Binder mutations against a bacterial TfoX family protein

The target is a TfoX family protein from bacteria.

Target sequence: MAFDPGLAQRIREVLGPRPDVGERQMFGGIAFMVGGHMAVGVVGDVLMARVGPQRYAAALQQPHVRPMDFTGKPLTGYVYVDPPGIAEDDALAAWVSACTAFVSALPPKAPKASRPPRRAAR

Starting binder sequence: GEEDYEEIRRLQKVLLKIYDKLLLIYDKLGDYKKQAEAYDEMWDIAFDVETPEMLEIAFYNFMQALRRGGFSKKEQRKHYKRLSKKILEKMKQ

Folding the sequences together gives this model.
């Protein structure tokens, strides 16, 4: 695998069993979807974190955090968190929870109020 | 008809999943040259159907496949410049 399966499993444990959580494993990485929006992902051993525009500046000031600027320009609201920044379970949980909170406030892609995700045949 | 757009998009997503399986197979074989070639074949489809976040994942790992596959630094830079521009344009939508 091109991504760390241990990190992916730790993310699953923080997210827990939720009807609005999905995974997209593609292109050698994995994206964790909440309400149809990517909240976090994994490439290699690095966390991709969608913190959103309000938390972005503060997130960049934390240790082991860098802009998602692989393309040469930063993607506002997205950061990479390198392994030392997610070594502790509490730190990983804080990142996952912050990203989940942000994407949960976004307009839902498929607004099914409290209905089980029966159509996700996966 | 216009229902054909939905079927074409669905078929594009299926084809992209097939490329993804090839990427996994070549990774397991350690054939990073063929892995890079598979990435390179899928880009037009990926840009049609994927989100910027998934394109970022694909771009990251494509560049790794080029490096591991023994492509020259000049070739790596050529692919980087071409794809980074297209990804940035997608992100600005």
């Amino acid at each position: 695998m091109a991504f760390d399966p241990g990190l992916a499993q730790r993310i699953r444990e923080v997210l827990g069993p939720r009807p609005d959580v999905g995974e997209r494993q593609m292109f050698g990485g994995i994206a964790f979807m909440v309400g149809g929006h990517m909240a976090v992902g994994v490439v290699g051993d690095v966390l991709m974190a969608r913190v959103g525009p309000q938390r972005y500046a503060a997130a960049l000031q934390q240790p082991h955090v860098r802009p998602m600027d692989f393309t040469g320009k930063p993607l506002t609201g997205y950061v990479y968190v390198d392994p030392p920044g997610i070594a502790e379970d509490d730190a990983l949980a804080a990142w996952v929870s912050a990203c989940t909170a942000f994407v949960s406030a976004l307009p839902p892609k498929a607004p099914k109020a409290s209905r089980p995700p029966r159509r996700a045949a996966r | 008809g216009e229902e054909d757009y939905e079927e074409i998009r669905r078929l594009q997503k299926v084809l992209l999943k097939i490329y993804d399986k090839l990427l996994l197979i070549y990774d397991k074989l350690g054939d990073y040259k063929k892995q890079a070639e598979a990435y390179d074949e899928m880009w037009d489809i990926a840009f049609d159907v994927e989100t910027p976040e998934m394109l970022e994942i694909a771009f990251y790992n494509f560049m790794q496949a080029l490096r591991r596959g023994g492509f020259s630094k000049k070739e790596q830079r050529k692919h980087y410049k071409r794809l980074s521009k297209k990804i940035l344009e997608k992100m600005k939508q």

Every structure and binding outcome here is a computer prediction, and none has been measured in the laboratory.

1. Binder M42, in helix 2, rests against target F27. What does M42I do to the starting design, our parent sequence? Prediction: The modelled interaction stays about the same. I42 still meets F27, although binder L23 loses touch with that ring, so either hydrophobic side chain seems adequate here. The mutation is not kept.

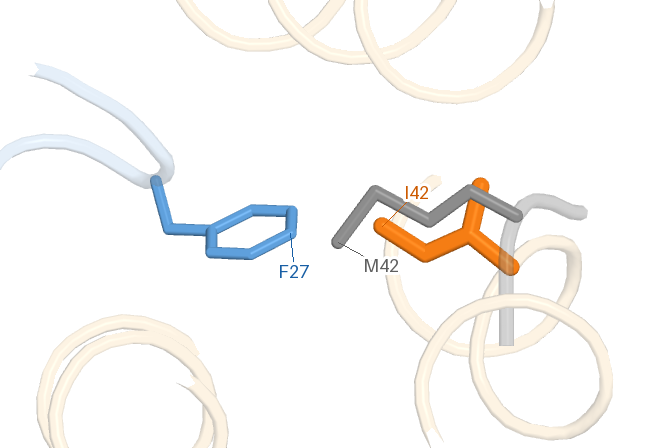
M42I beside target F27, with the old side chain in gray, the new one in orange and the target in blue. Only one of the repeated predictions is pictured each time, with dashes for its possible hydrogen bonds; some don't hold up in repeat predictions, and the text doesn't count them.

2. Binder D27, in helix 1, only grazes target M1, while Y60, in helix 3, lies against target V43 and F70. How does D27N+Y60F fare? Prediction: The pair is expected to be harmless, with no gain. N27 remains at the fringe of M1, and F60 holds V43 but leaves F70. Binder L16 also loses target M26. The tyrosine hydroxyl appears dispensable, and the parent sequence stays as it is.

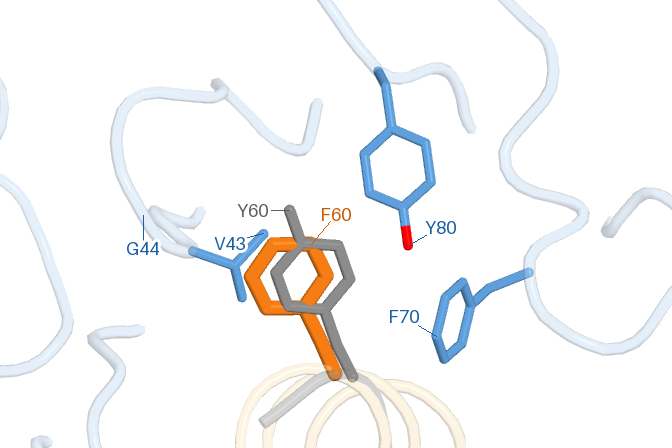
Y60F with target V43, G44, F70 and Y80.

3. In helix 4, binder Y80 hydrogen-bonds to the backbone of target F70 and G72, and binder K86 has no lasting contact with the target. What follows from Y80K+K86D? Prediction: The modelled interaction gets stronger. K80 lies against F70 without those hydrogen bonds, D86 makes no steady contact, and binder I87 leaves target T71. Lysine's long hydrocarbon stem may suit the aromatic ring, but the charge reversal at 86 could also matter, so neither mutation earns the credit alone. This mutant becomes the parent sequence.

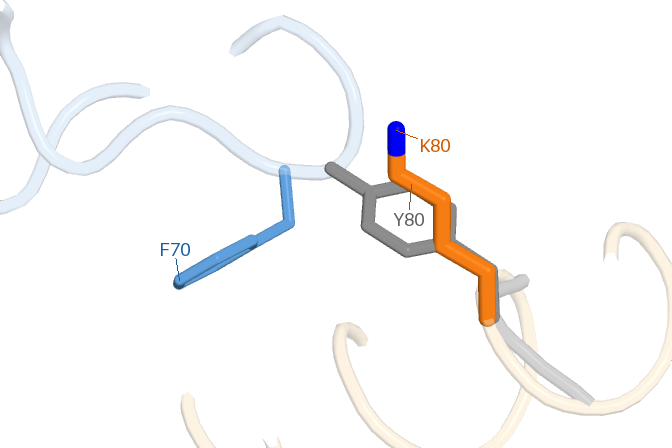
Y80K near target F70, with the old binder laid onto the new pose.

4. Binder Y60 now touches target V43 and target Y80, while Q93, at the binder's C terminus, has no regular partner. What happens with Y60M+Q93Y? Prediction: The modelled interaction gets weaker, and the pair is dropped. M60 reaches the same target residues, and Y93 finds none. Elsewhere, binder L23 loses target F27 and binder K80 loses target F70. A flexible methionine may fill this site less well than a flat ring, though a cost from Y93 cannot be excluded.

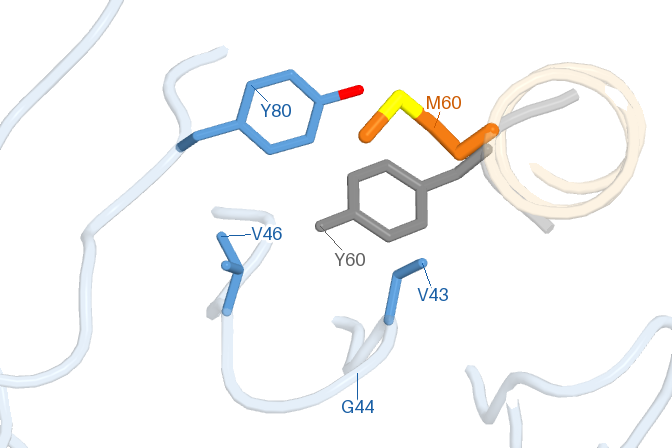
Y60M with target V43, G44, V46 and Y80.

5. Binder Y39, in helix 2, hydrogen-bonds to the backbone of target F27, and L88, in helix 4, leans on target K73. What should we expect of Y39A+L88F? Prediction: The modelled interaction gets far weaker, and neither mutation is kept. The binder can no longer be placed reliably on the target, so its new contacts cannot be read. Alanine cannot supply the tyrosine's hydrogen bond and may leave a cavity, but the bulkier F88 could share the blame.

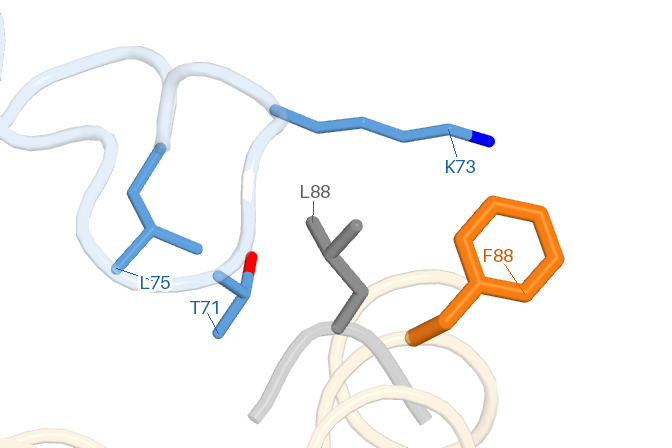
L88F with target T71, K73 and L75.

6. Neither binder E2, in helix 1, nor A65, in helix 3, touches the target consistently. Does E2K+A65L make a difference? Prediction: The pair is expected to be harmful and is set aside. Neither new side chain engages the target. Binder R9, A46 and I87 pick up target P117, F27 and T71, respectively, while binder L23 loses F27 and K80 loses target F70. These contacts give no clear explanation, though the larger leucine might disturb the binder's own packing.

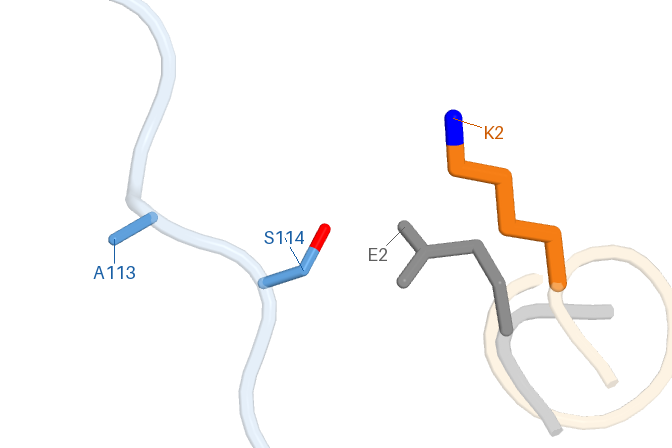
E2K with target A113 and S114.

7. Binder M54, in helix 3, sits against target R24 and F27. How does the site respond to M54Y? Prediction: The modelled interaction weakens, so methionine stays. Y54 meets target M26, M33 and M38 instead, and binder E53 loses its hydrogen bond to target Y78. The rigid ring probably cannot follow methionine's path beside F27, and settles elsewhere at a cost to its neighbor.

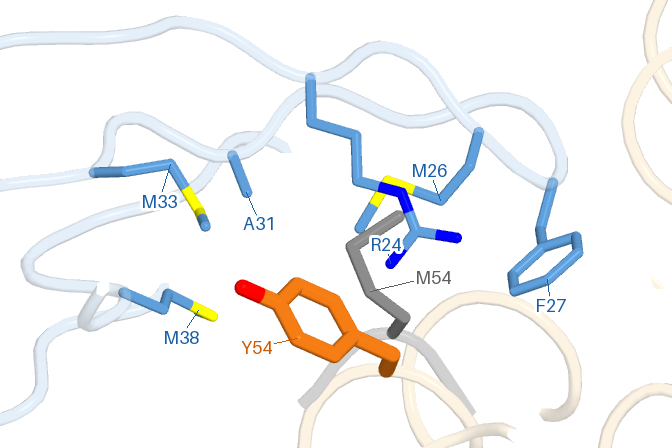
M54Y with target R24, M26, F27, M33 and M38.

8. Binder R9, in helix 1, just brushes target R115, and A46, in helix 2, scarcely reaches target F27. What comes of R9V+A46Y? Prediction: These mutations are computed to be harmful together and are not carried forward. V9 has no steady contact, while Y46 presses on F27 and the binder shifts. Helix 3 gains contacts with target F70 and T71, but binder L16 and L23 lose F27, and binder D20 loses its hydrogen bond there. The added ring plausibly crowds the space around F27.

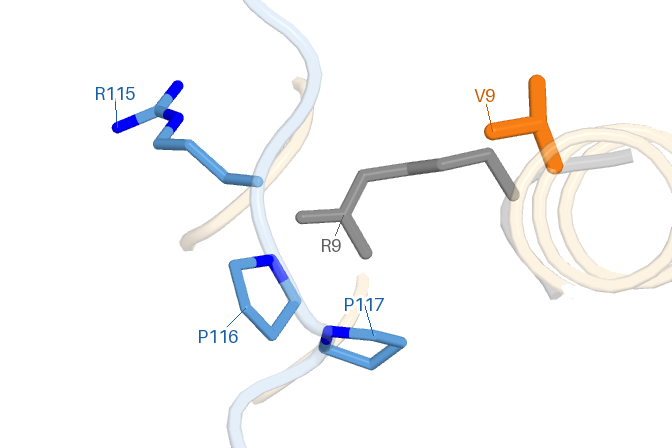
R9V with target R115, P116 and P117.

9. Binder D20, in helix 1, touches target M26 and hydrogen-bonds to the backbone of target F27. What is the effect of D20G? Prediction: A weaker modelled interaction results, and the parent sequence stands. G20 makes neither contact. Binder A46, Y60 and I87 gain some packing, while binder E56 and K80 lose target F70. The likely cost is the missing backbone anchor, and glycine may also loosen the helix.

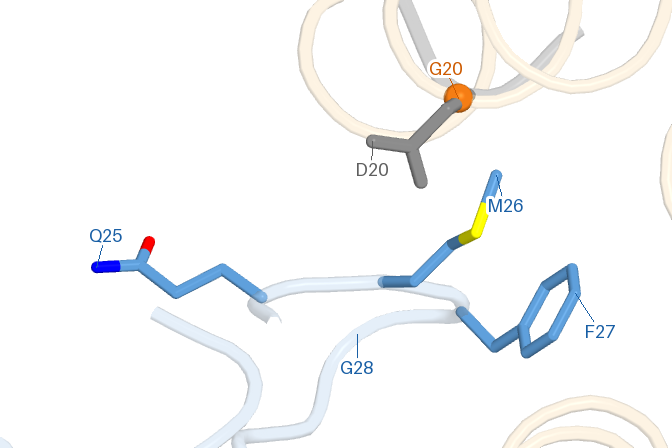
D20G with target Q25, M26, F27 and G28.

10. Return to binder R9 and A46, with their glancing contacts to target R115 and F27. Where does R9Y+A46W lead? Prediction: The pair is expected to be very harmful and is discarded. Y9 finds no stable partner. W46 reaches F27, but binder L16 and M42 lose it, while binder D44 and L88 gain target R119 and T71. Both mutants with a large ring at 46 displace other residues from F27, which suggests crowding, although both also alter position 9.

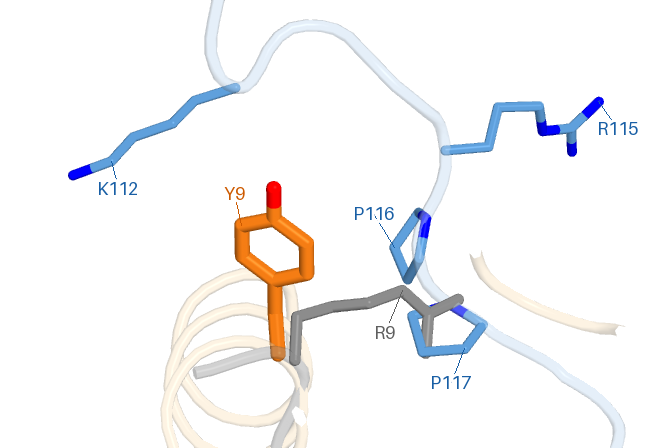
R9Y with target K112, R115, P116 and P117.

11. Binder E56, in helix 3, lies among target M48, M68 and F70 and hydrogen-bonds to target Y80. What does E56L bring? Prediction: The mutation is computed to be helpful. L56 gives up the hydrogen bond but keeps the packing and extends it to target L75 and Y78. Binder I57 gains target A31, binder E89 forms a salt bridge with target R118, and binder S84 leaves target T71. This largely nonpolar patch probably prefers leucine to a carboxylate, which is costly to strip of water. E56L joins Y80K+K86D in the parent sequence.

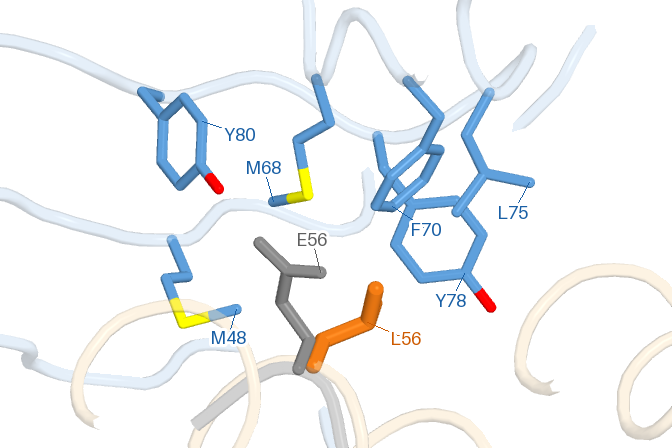
E56L with target M48, M68, F70, L75, Y78 and Y80.

12. Binder F47, in helix 2, now rests on target R118, and I87, in helix 4, on target F70. How does F47Q+I87D compare? Prediction: The modelled interaction gets weaker, so both original residues remain. Neither replacement holds a target contact. Despite some new packing elsewhere, binder L23 and Y39 stop packing against target F27, and binder D44 loses its salt bridge to R118. Polar side chains probably cover these surfaces less well, though the two effects cannot be separated.

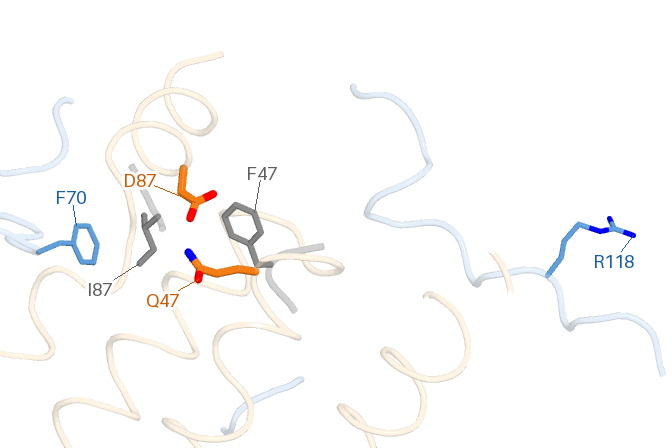
F47Q+I87D with target F70 and R118.

13. Binder Y60 still contacts target V43 and target Y80. What does Y60F do by itself? Prediction: It is expected to be harmless but brings no advantage, and tyrosine is retained. F60 keeps both partners, which suggests that the ring does the work and the hydroxyl adds little.

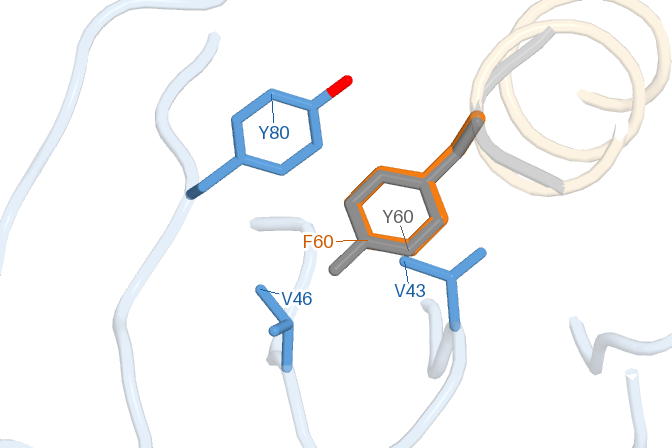
Y60F with target V43, V46 and Y80.

14. In this parent sequence, binder R9 hydrogen-bonds to the backbone of target R115, and Y60 sits on target V43 and Y80. What about R9Y+Y60F? Prediction: The modelled interaction is essentially unchanged, and the pair is not adopted. F60 keeps its partners. Y9 hydrogen-bonds to the backbone of target R115 and P116 and lies along R115 and P117, while binder E6 and D48 gain target A113 and R119. Extra contacts with this probably flexible tail seem to add little. Tolerance of Y9 also points to A46W as the trouble in mutant 10, although the parent sequence differs.

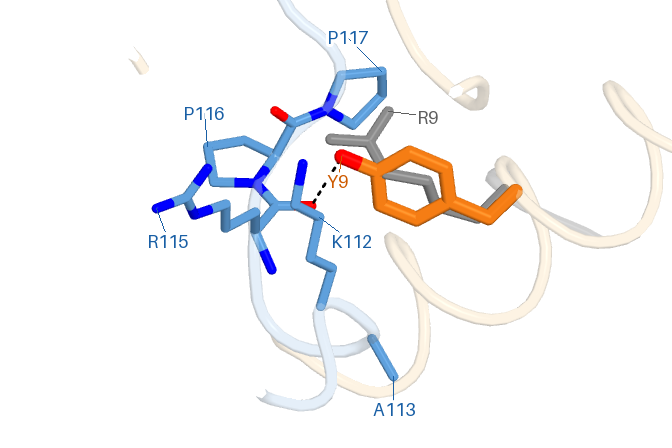
R9Y with target K112, A113, R115, P116 and P117.

15. Binder D27 skims target M1 and A2, and binder D86 now forms a salt bridge with target R118. How does D27N+D86G turn out? Prediction: The pair is computed to be neutral, leaving the parent sequence in place. N27 stays peripheral and G86 loses the bridge. Binder D44 loses its own bridge to R118, and binder Y5 and I8 release target P117. Again, the target's tail appears to matter little.

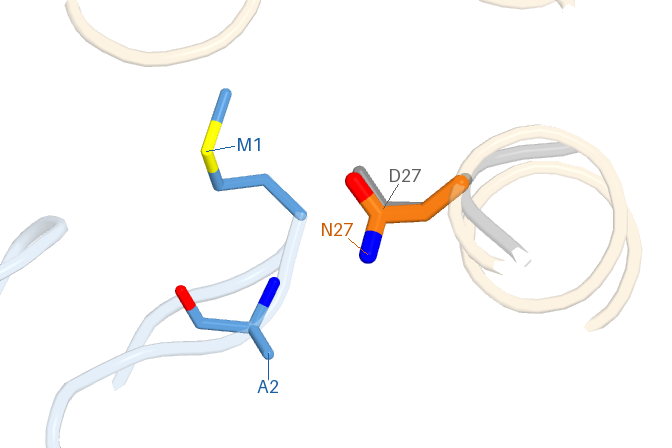
D27N with target M1 and A2.

16. Binder E53, in helix 3, touches target M38, forms a salt bridge with target R50 and hydrogen-bonds to target Y78. What does E53L do? Prediction: The modelled interaction gets weaker, and glutamate stays. L53 contacts target A31 and M38 but can make neither polar bond. Binder I57 gains target I30, while binder L16 and Y39 lose packing against target M26 and F27. Unlike the glutamate at 56, this one has a positive partner, which probably makes its charge worth keeping.

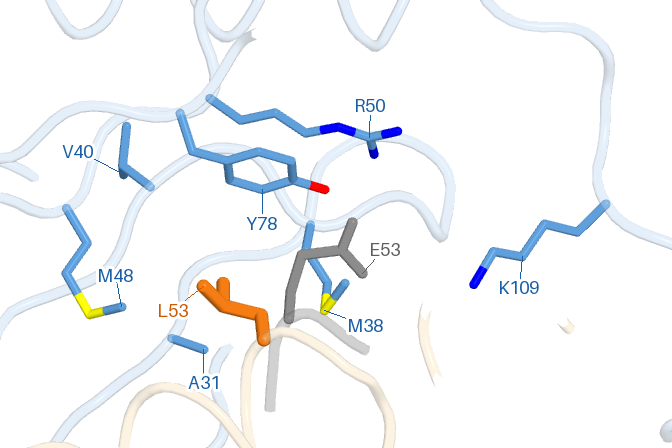
E53L with target A31, M38, R50 and Y78.

The best design overall carries E56L+Y80K+K86D, and its modelled interaction is far stronger than that of the start, with a confidently predicted interface.

Final binder sequence: GEEDYEEIRRLQKVLLKIYDKLLLIYDKLGDYKKQAEAYDEMWDIAFDVETPEMLLIAFYNFMQALRRGGFSKKEQRKHKKRLSKDILEKMKQ

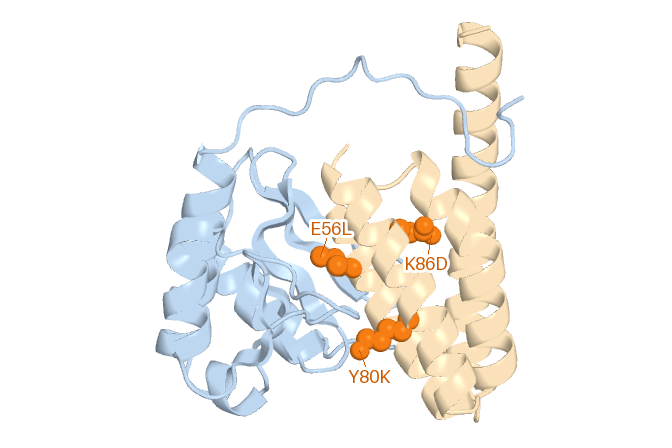
The whole final complex, with the target in pale blue, the binder in pale orange and the side chains changed by E56L+Y80K+K86D as orange spheres.

What, then, does this target want? The predictions favor a close-fitting pocket for target F27, lined by binder L16, L23, M42, M54, I57 and A58, with binder D20, Y39 and N61 hydrogen-bonding to the target backbone there. They favor leucine at binder position 56, against target M48, M68, F70, L75 and Y78, and an aromatic ring at 60, with or without a hydroxyl. Binder F59 and I87 add nonpolar cover for F70, and K80 with D86 is favored as a pair. Charge fits where it has a partner, as with binder E53 and target R50. Binder E50 pairs similarly with target R24, though no mutant tests it.

The predictions argue against glycine at binder position 20, leucine at 53, tyrosine at 54 and probably any large ring at 46. Y39A+L88F, F47Q+I87D, Y60M+Q93Y and E2K+A65L are disfavored as pairs. Additional contacts with the target's C-terminal tail earn little, so the predicted priority is to preserve the fit around target F27 and match the nonpolar patch around target F70.